Reshaping a minibinder against a DUF1569 protein

The starting design was a 64-residue, three-helix minibinder set against a DUF1569 domain-containing protein from Gammaproteobacteria. Every structure and binding effect described here was predicted by computation, not measured.

Target: MNRRRLLLAAVAGTVGAGAGIWQTLGPALPKAELTLAAVRERLLATRSQPVAYAGSWSLSQLWQHLAQSVEFSMLGFPELKPAWFRSSVGPTAFSVFSARGAMKHGLDEAIPGAPALNAEQAEQAAFERLITALDDFAAWQGELQPHFAYGALSKDDYALAHALHVLDHWRLMRPA

Starting binder: DEEEEERRLIRRLLRILLNKLHQIYENSGDEEERRDIRRAIRKVRRQLERVDRGLDVDFEEILF

Folding the sequences together gives this model.
Amino acid sequence: MNRRRLLLAAVAGTVGAGAGIWQTLGPALPKAELTLAAVRERLLATRSQPVAYAGSWSLSQLWQHLAQSVEFSMLGFPELKPAWFRSSVGPTAFSVFSARGAMKHGLDEAIPGAPALNAEQAEQAAFERLITALDDFAAWQGELQPHFAYGALSKDDYALAHALHVLDHWRLMRPA
Amino acid sequence: DEEEEERRLIRRLLRILLNKLHQIYENSGDEEERRDIRRAIRKVRRQLERVDRGLDVDFEEILF
């Protein structure tokens, strides 16, 4: 197998210095892509360029799941990981995701204790709920609640956490 | 380079985490909690070995 085939595979599968430690976290995105404003624009684009989600959930359920995560950051998560986890494993994982600019999590896992994702809810209504949640978060001036896994986060770190969460699910987006 | 700097950062963070978990384990009197922390310690050690070999870290394993 010659170098030309290896270079073509690298262009198709990996970009940069090689397929290093970061493959399981997905590709790092520029910092400009890791803002809630950029994520909001990405979401709005789906209204004129429809997407299909390759994960286990419908698009409606995905939007509900993402909306719940943003809402709970302001209102409180219904169930928290144990305190030892939230003071050790969780913050360490977030530090890695923050430094990398990419997250990896269980894409099929509901938020612990959260209301069930309603398969009957119209996709547009769930989408509007998500956009509203992001706008509420951007305007939020109250205290933020501890993340169920990462523990206490500043507003800036929480905005990053929300952006990374959306973008991790985005790895399963396909053109419709 | 940036990839090597990120690897050094991850190794340092995992070592700090391992030390924290050992401290929490030693101070815990709850057997179920101690079992869960021991499981986390084994997972972190496995990821440290992967980093030392230049392999990818599996954060799903650490988180879950």

The binder lay along a largely hydrophobic helical stretch of the target. On its first helix, I10 met target V96, L17 covered S88, V89 and T92, and L21 reached W84 and V89. On the second, E33, I37 and A40 gathered around target W84. On the third, F59 rested against target V96 and F97, and L63 against F85, A93 and F97.

Under E33L, the predicted interface became far weaker. Leucine touched target W84 as glutamate had, while binder L21 lost target V89. Those contacts hardly explain so large a drop, but a greasier side chain beside tryptophan was no automatic gain. The starting sequence remained the working design.

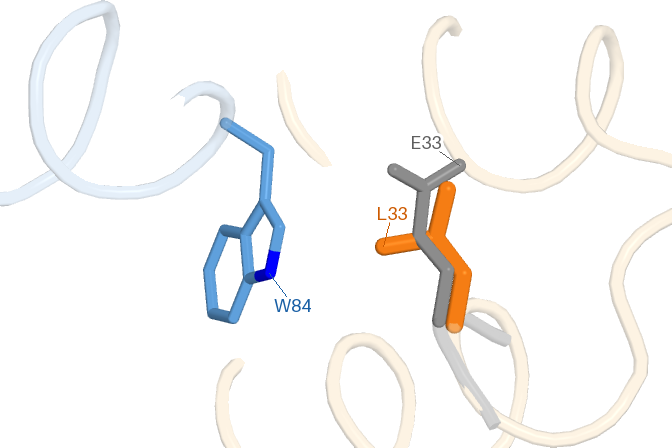
E33L beside target W84, with the old binder laid onto the new pose; in close-ups, old side chains are gray, new ones orange and target residues blue. Here and below, any dashes link polar atoms that lie close in one sampled model; the discussion ignores those that don't recur across predictions.

With L9V, I10S and E60L in place, the modelled binder engaged the target less well than the working design. V9 found target W22 and L60 found K104, but the small, polar S10 gave up isoleucine's hold on V96. The pose shifted, and binder L21, F59 and L63 each lost a hydrophobic partner, which may have outweighed the gains.

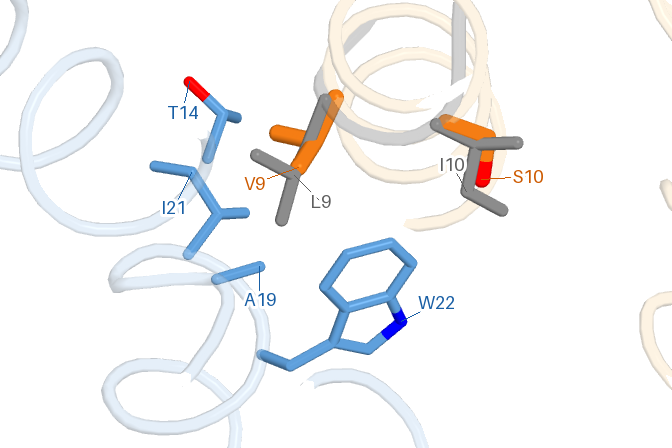
L9V and I10S with target T14, A19, I21 and W22, the old binder laid onto the new pose.

When L13H was made, the binder was predicted to bind better. Leucine on the first helix had only grazed target T92, S95 and V96, whereas histidine settled against S95 and V96 in a shifted pose. A flat, partly polar ring plausibly suited this mix of hydroxyl and hydrocarbon groups. The edit was carried forward.

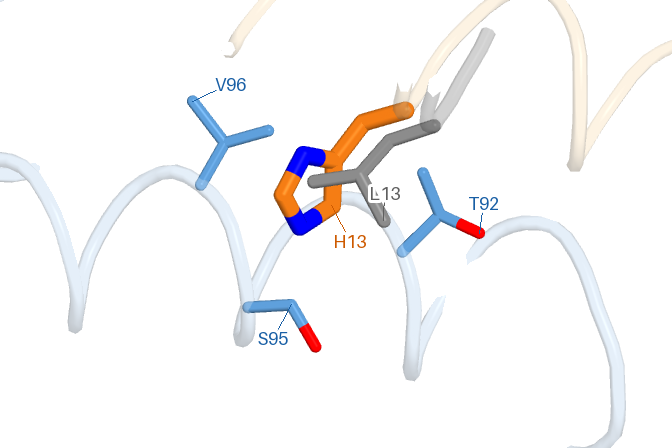
L13H with target T92, S95 and V96.

With E6F and F64S, the binder ranked above the working design in predicted binding. Position 6 traded a salt bridge to target R100 for a ring lying among W22, L25, V96 and R100. The terminal position 64 went from brushing target G106 to brushing K81. Binder H13 swapped target S95 for T92, and binder I24 reached W84. The aromatic burial seemed the likelier cause, though the edits were not separated. Both were kept.

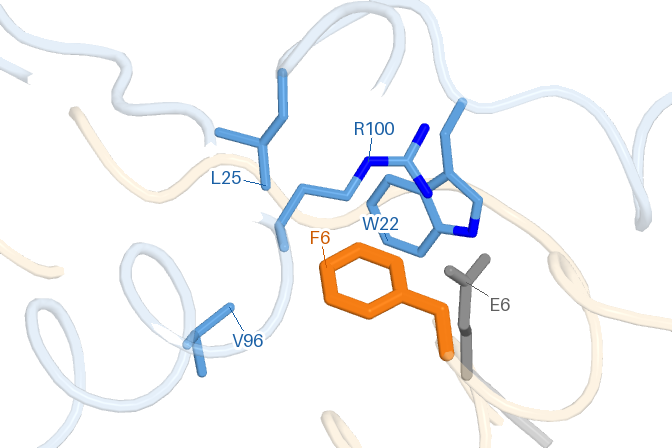
E6F with target W22, L25, V96 and R100.

Under L17H, A40W and L63F, the computed interface weakened sharply. H17 kept leucine's partners and added a hydrogen bond to target T92. W40 spread from target W84 onto F85 and V89, while F63 left F85 and gained T92 and V96. Meanwhile binder L21 lost target V89 and binder F59 lost F97, so the larger rings may have displaced well-seated neighbours.

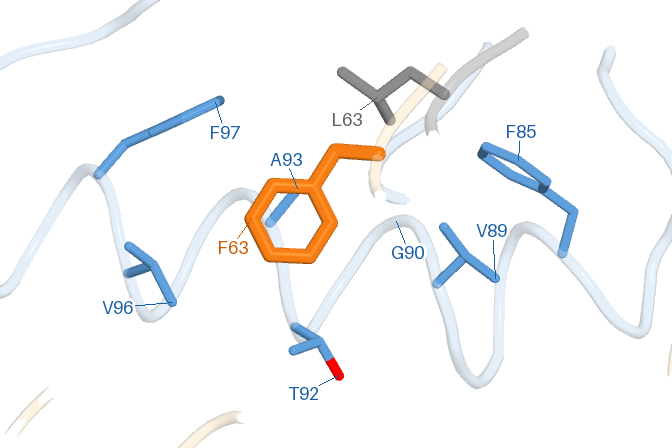
L63F with target F85, V89, G90, T92, A93, V96 and F97.

With E4Y, L17A and F59L in place, predicted engagement fell below that of the working design, and the pose moved. Position 4 had no lasting target contact before or after, and L59 still reached target V96 and F97. A17 retained T92 but let go of S88 and V89, making thinner coverage of the target helix a reasonable suspect.

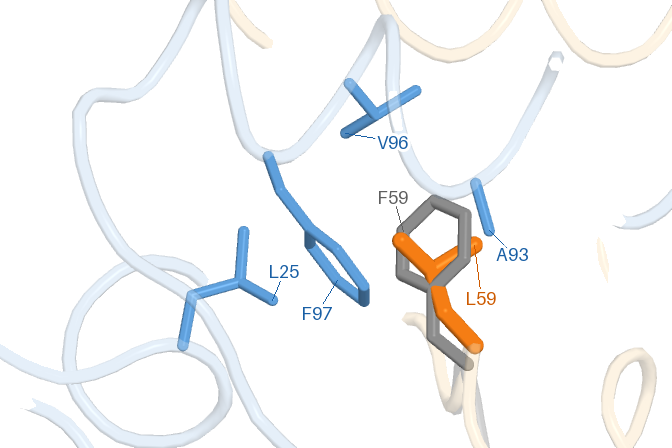
F59L with target L25, A93, V96 and F97.

When I24L was made, the binder was expected to bind about equally well. Both isomers leaned on target W84 from the first helix. Binder D56 gained target T24 while binder K20 lost S88, apparently an even exchange. The working design kept isoleucine.

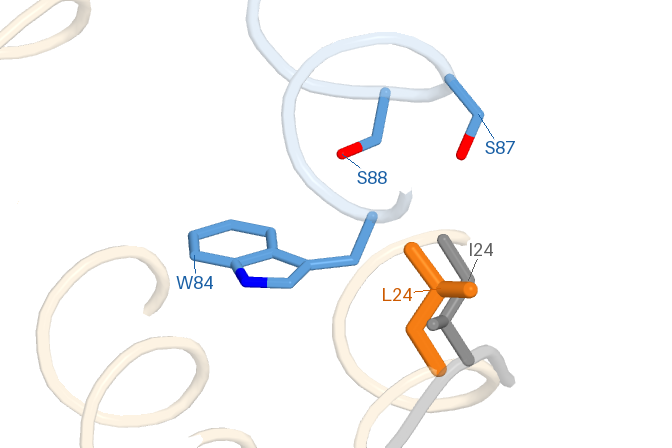
I24L with target W84, S87 and S88.

With S64A, the binder ranked alongside the working design in predicted binding. Serine had scarcely reached target K81, and alanine formed a backbone hydrogen bond to it. A bond at a chain end, where motion is usually high, may be worth little. Serine stayed.

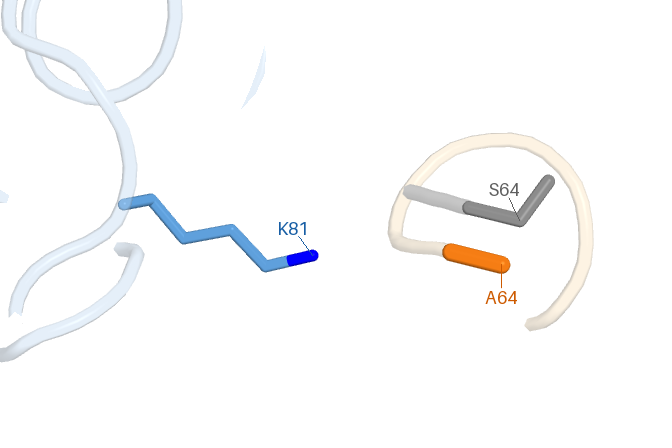
S64A with target K81.

Under I24Q, the modelled interface became neither stronger nor weaker. Glutamine still lay against target W84 and added hydrogen bonds to its backbone and to S87 and S88, although binder L21 lost target V89. Such bonds replace ones made to water, which may explain the lack of net gain. The edit was not adopted.

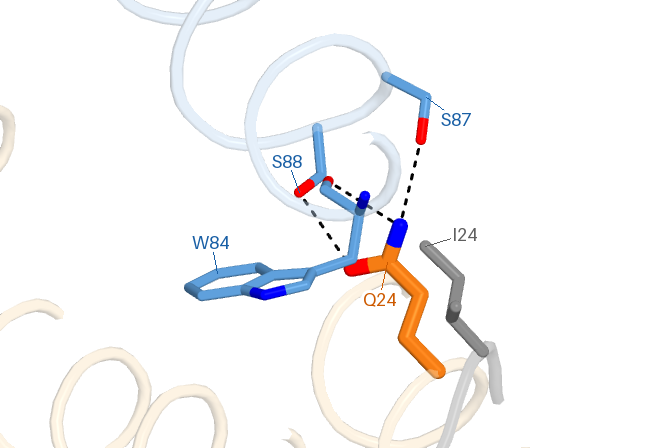
I24Q with target W84, S87 and S88.

With R7Y and L63Y in place, the target was predicted to be engaged less well. Y7 lay against target I21, which arginine had only skimmed. Y63 kept target F85 and A93 but exchanged F97 for V89, and binder L21 and F59 lost V89 and F97 respectively. The same losses had accompanied L63F, hinting that a ring at 63 disturbed its neighbours, though neither edit was tried alone.

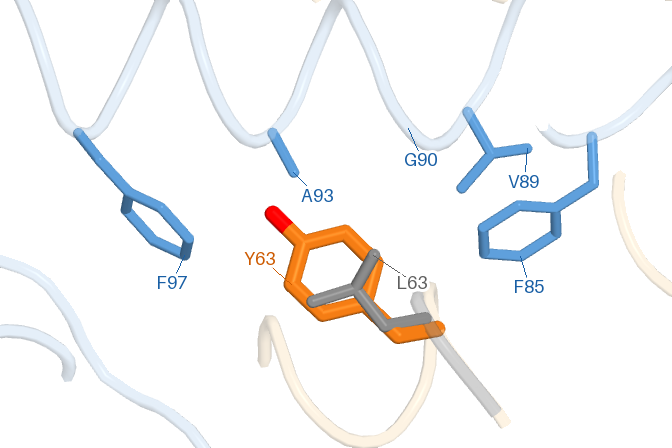
L63Y with target F85, V89, G90, A93 and F97.

When I37W and F59Y were made, predicted binding was far worse. I37 had touched target W84, and F59 had covered V96 and F97. The variant could not be placed reliably on the target, so there were no trustworthy new contacts to explain the result or divide the blame.

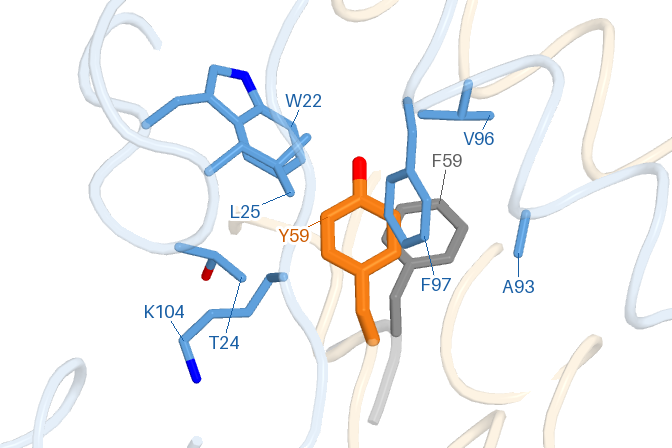
F59Y laid onto the earlier design's pose, with target W22, T24, L25, A93, V96, F97 and K104.

With L55F and F59M, the binder ranked level with the working design in computed binding. Loop position 55 made no consistent target contact in either form. Flexible M59 kept target V96 and F97 and added A93, suggesting that a ring was not essential there. Possibly offsetting this, binder F6 lost target V96, binder H13 lost T92, and binder E60 came near the like-charged target E109. Neither edit was kept.

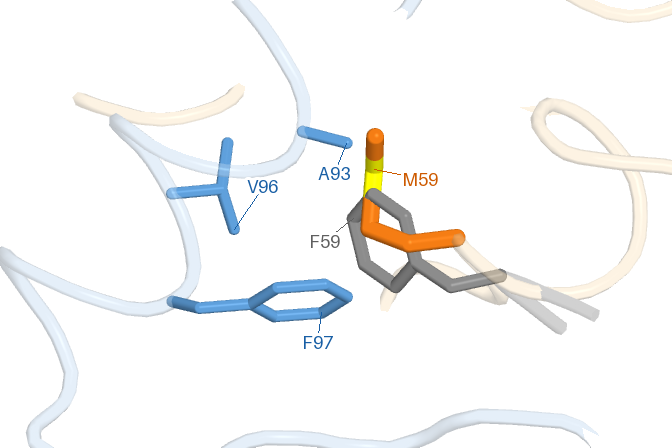
F59M with target A93, V96 and F97.

Under R7N, I10E and V57S, the predicted interface became weaker. N7 and the loop residue S57 lost their predecessors' faint target contacts. E10 formed a salt bridge with target R100 in place of a light touch on V96, the pose shifted, and binder D36 came off target W84. As with I10S, a polar residue may have been poorly suited to this hydrophobic neighbourhood.

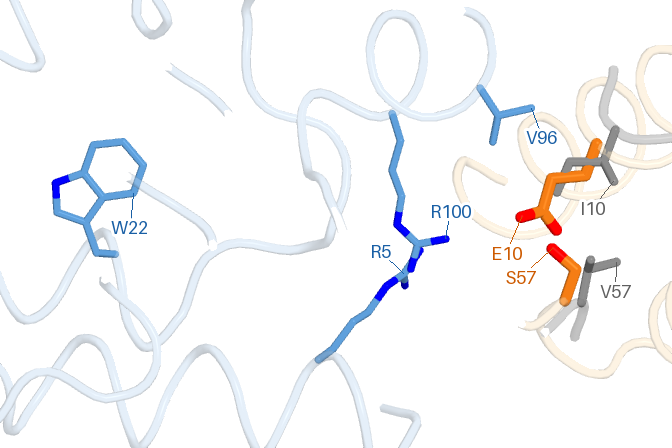
I10E and V57S with target R5, W22, V96 and R100.

With V51L, F59W and E60L in place, the modelled binder engaged the target better than the working design. Position 51 remained without a steady target partner. In a shifted pose, W59 kept target V96 and F97 and extended to L25, A93 and K104. L60 replaced a salt bridge to target K104 with close contact against K104 and H105. Broader burial by the third helix probably helped, but no edit was isolated, and E60L had also appeared in a design predicted to be weaker. All three were carried forward.

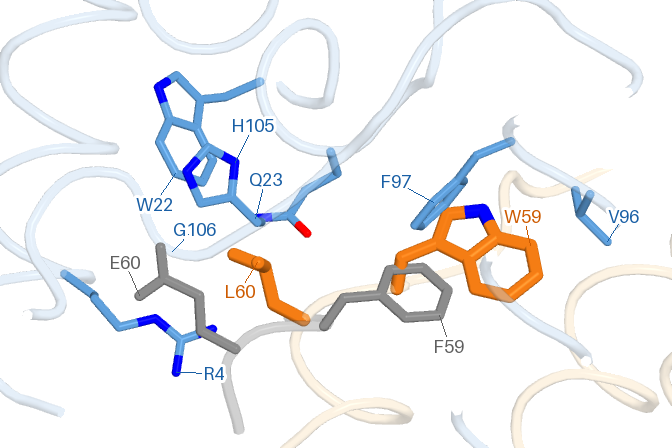
F59W and E60L with target R4, W22, Q23, V96, F97, H105 and G106.

When H13S, L17F and L21M were made, the binder was predicted to bind much worse. Little S13 only skimmed target T92 and V96, where histidine had sat firmly on V96. F17 and M21 kept the leucines' partners, though perhaps with a poorer fit. Binder L9 also lost target A99, and binder L63 lost its backbone hydrogen bond to K81.

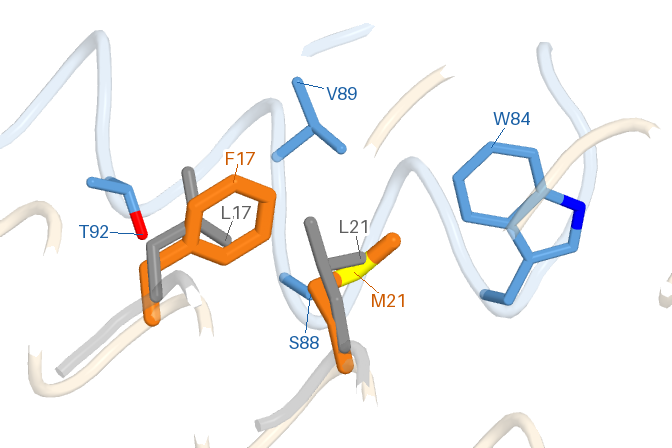
L17F and L21M with target W84, S88, V89 and T92.

With I37R and L60I, the binder ranked alongside the working design in predicted binding. R37 still lay against target W84, as arginine's long chain and flat tip can, and I60 retained K104 and H105. Binder E33 and D36 left target W84 and binder W59 left K104, at no evident net cost. The working design was unchanged.

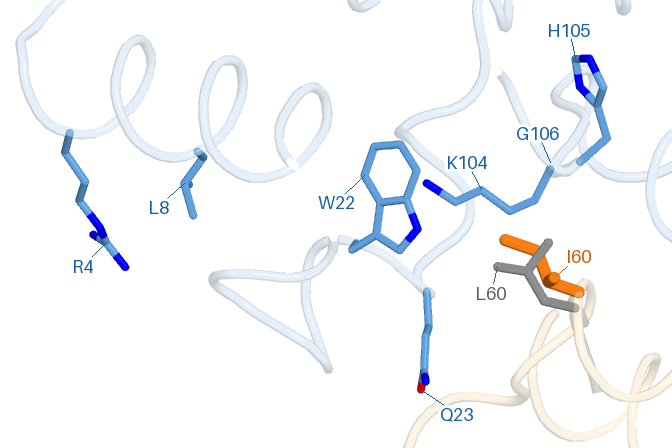
L60I with target R4, L8, W22, Q23, K104, H105 and G106.

The best design overall carried E6F, L13H, V51L, F59W, E60L and F64S. It was predicted to bind far better than the start, with a confidently modelled interface.

Final binder: DEEEEFRRLIRRHLRILLNKLHQIYENSGDEEERRDIRRAIRKVRRQLERLDRGLDVDWLEILS

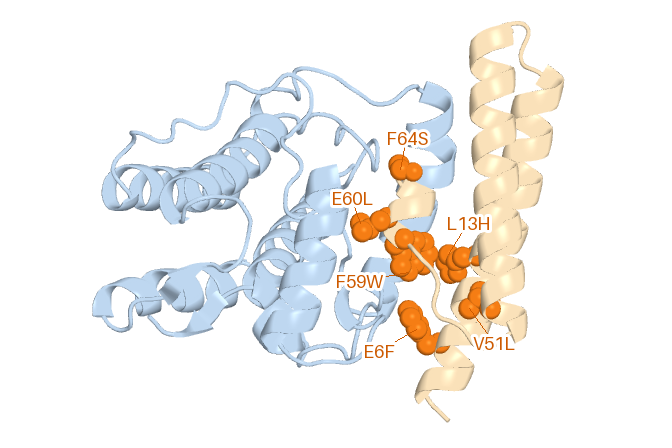
The final complex, with the target pale blue, the binder pale orange and side chains that differ from the start as orange spheres.

The predictions favor a binder that covers the target from W84 to R100 and extends onto L25, K104 and H105. Around target V96, they favor phenylalanine at binder position 6, a hydrophobic residue at 10 and histidine at 13, the only gain traced to a single edit. On the third helix they favor tryptophan at 59 over target A93, V96 and F97, with leucine or isoleucine at 60. Leucines at binder 17, 21 and 63 covered target V89, W84, F85 and their neighbours, and every design that replaced one fared worse, though always with other edits present.

Beside target W84, the predictions favor keeping glutamate at binder 33, while 24 accepted leucine or glutamine and 37 tolerated arginine. They argue against leucine at 33 and, less directly, against polar residues at 10, rings at 17 or 63, and tryptophan at 37 or 40. Added hydrogen bonds and salt bridges brought no clear predicted benefit, so the better bet is close-fitting coverage that leaves neighbouring contacts intact.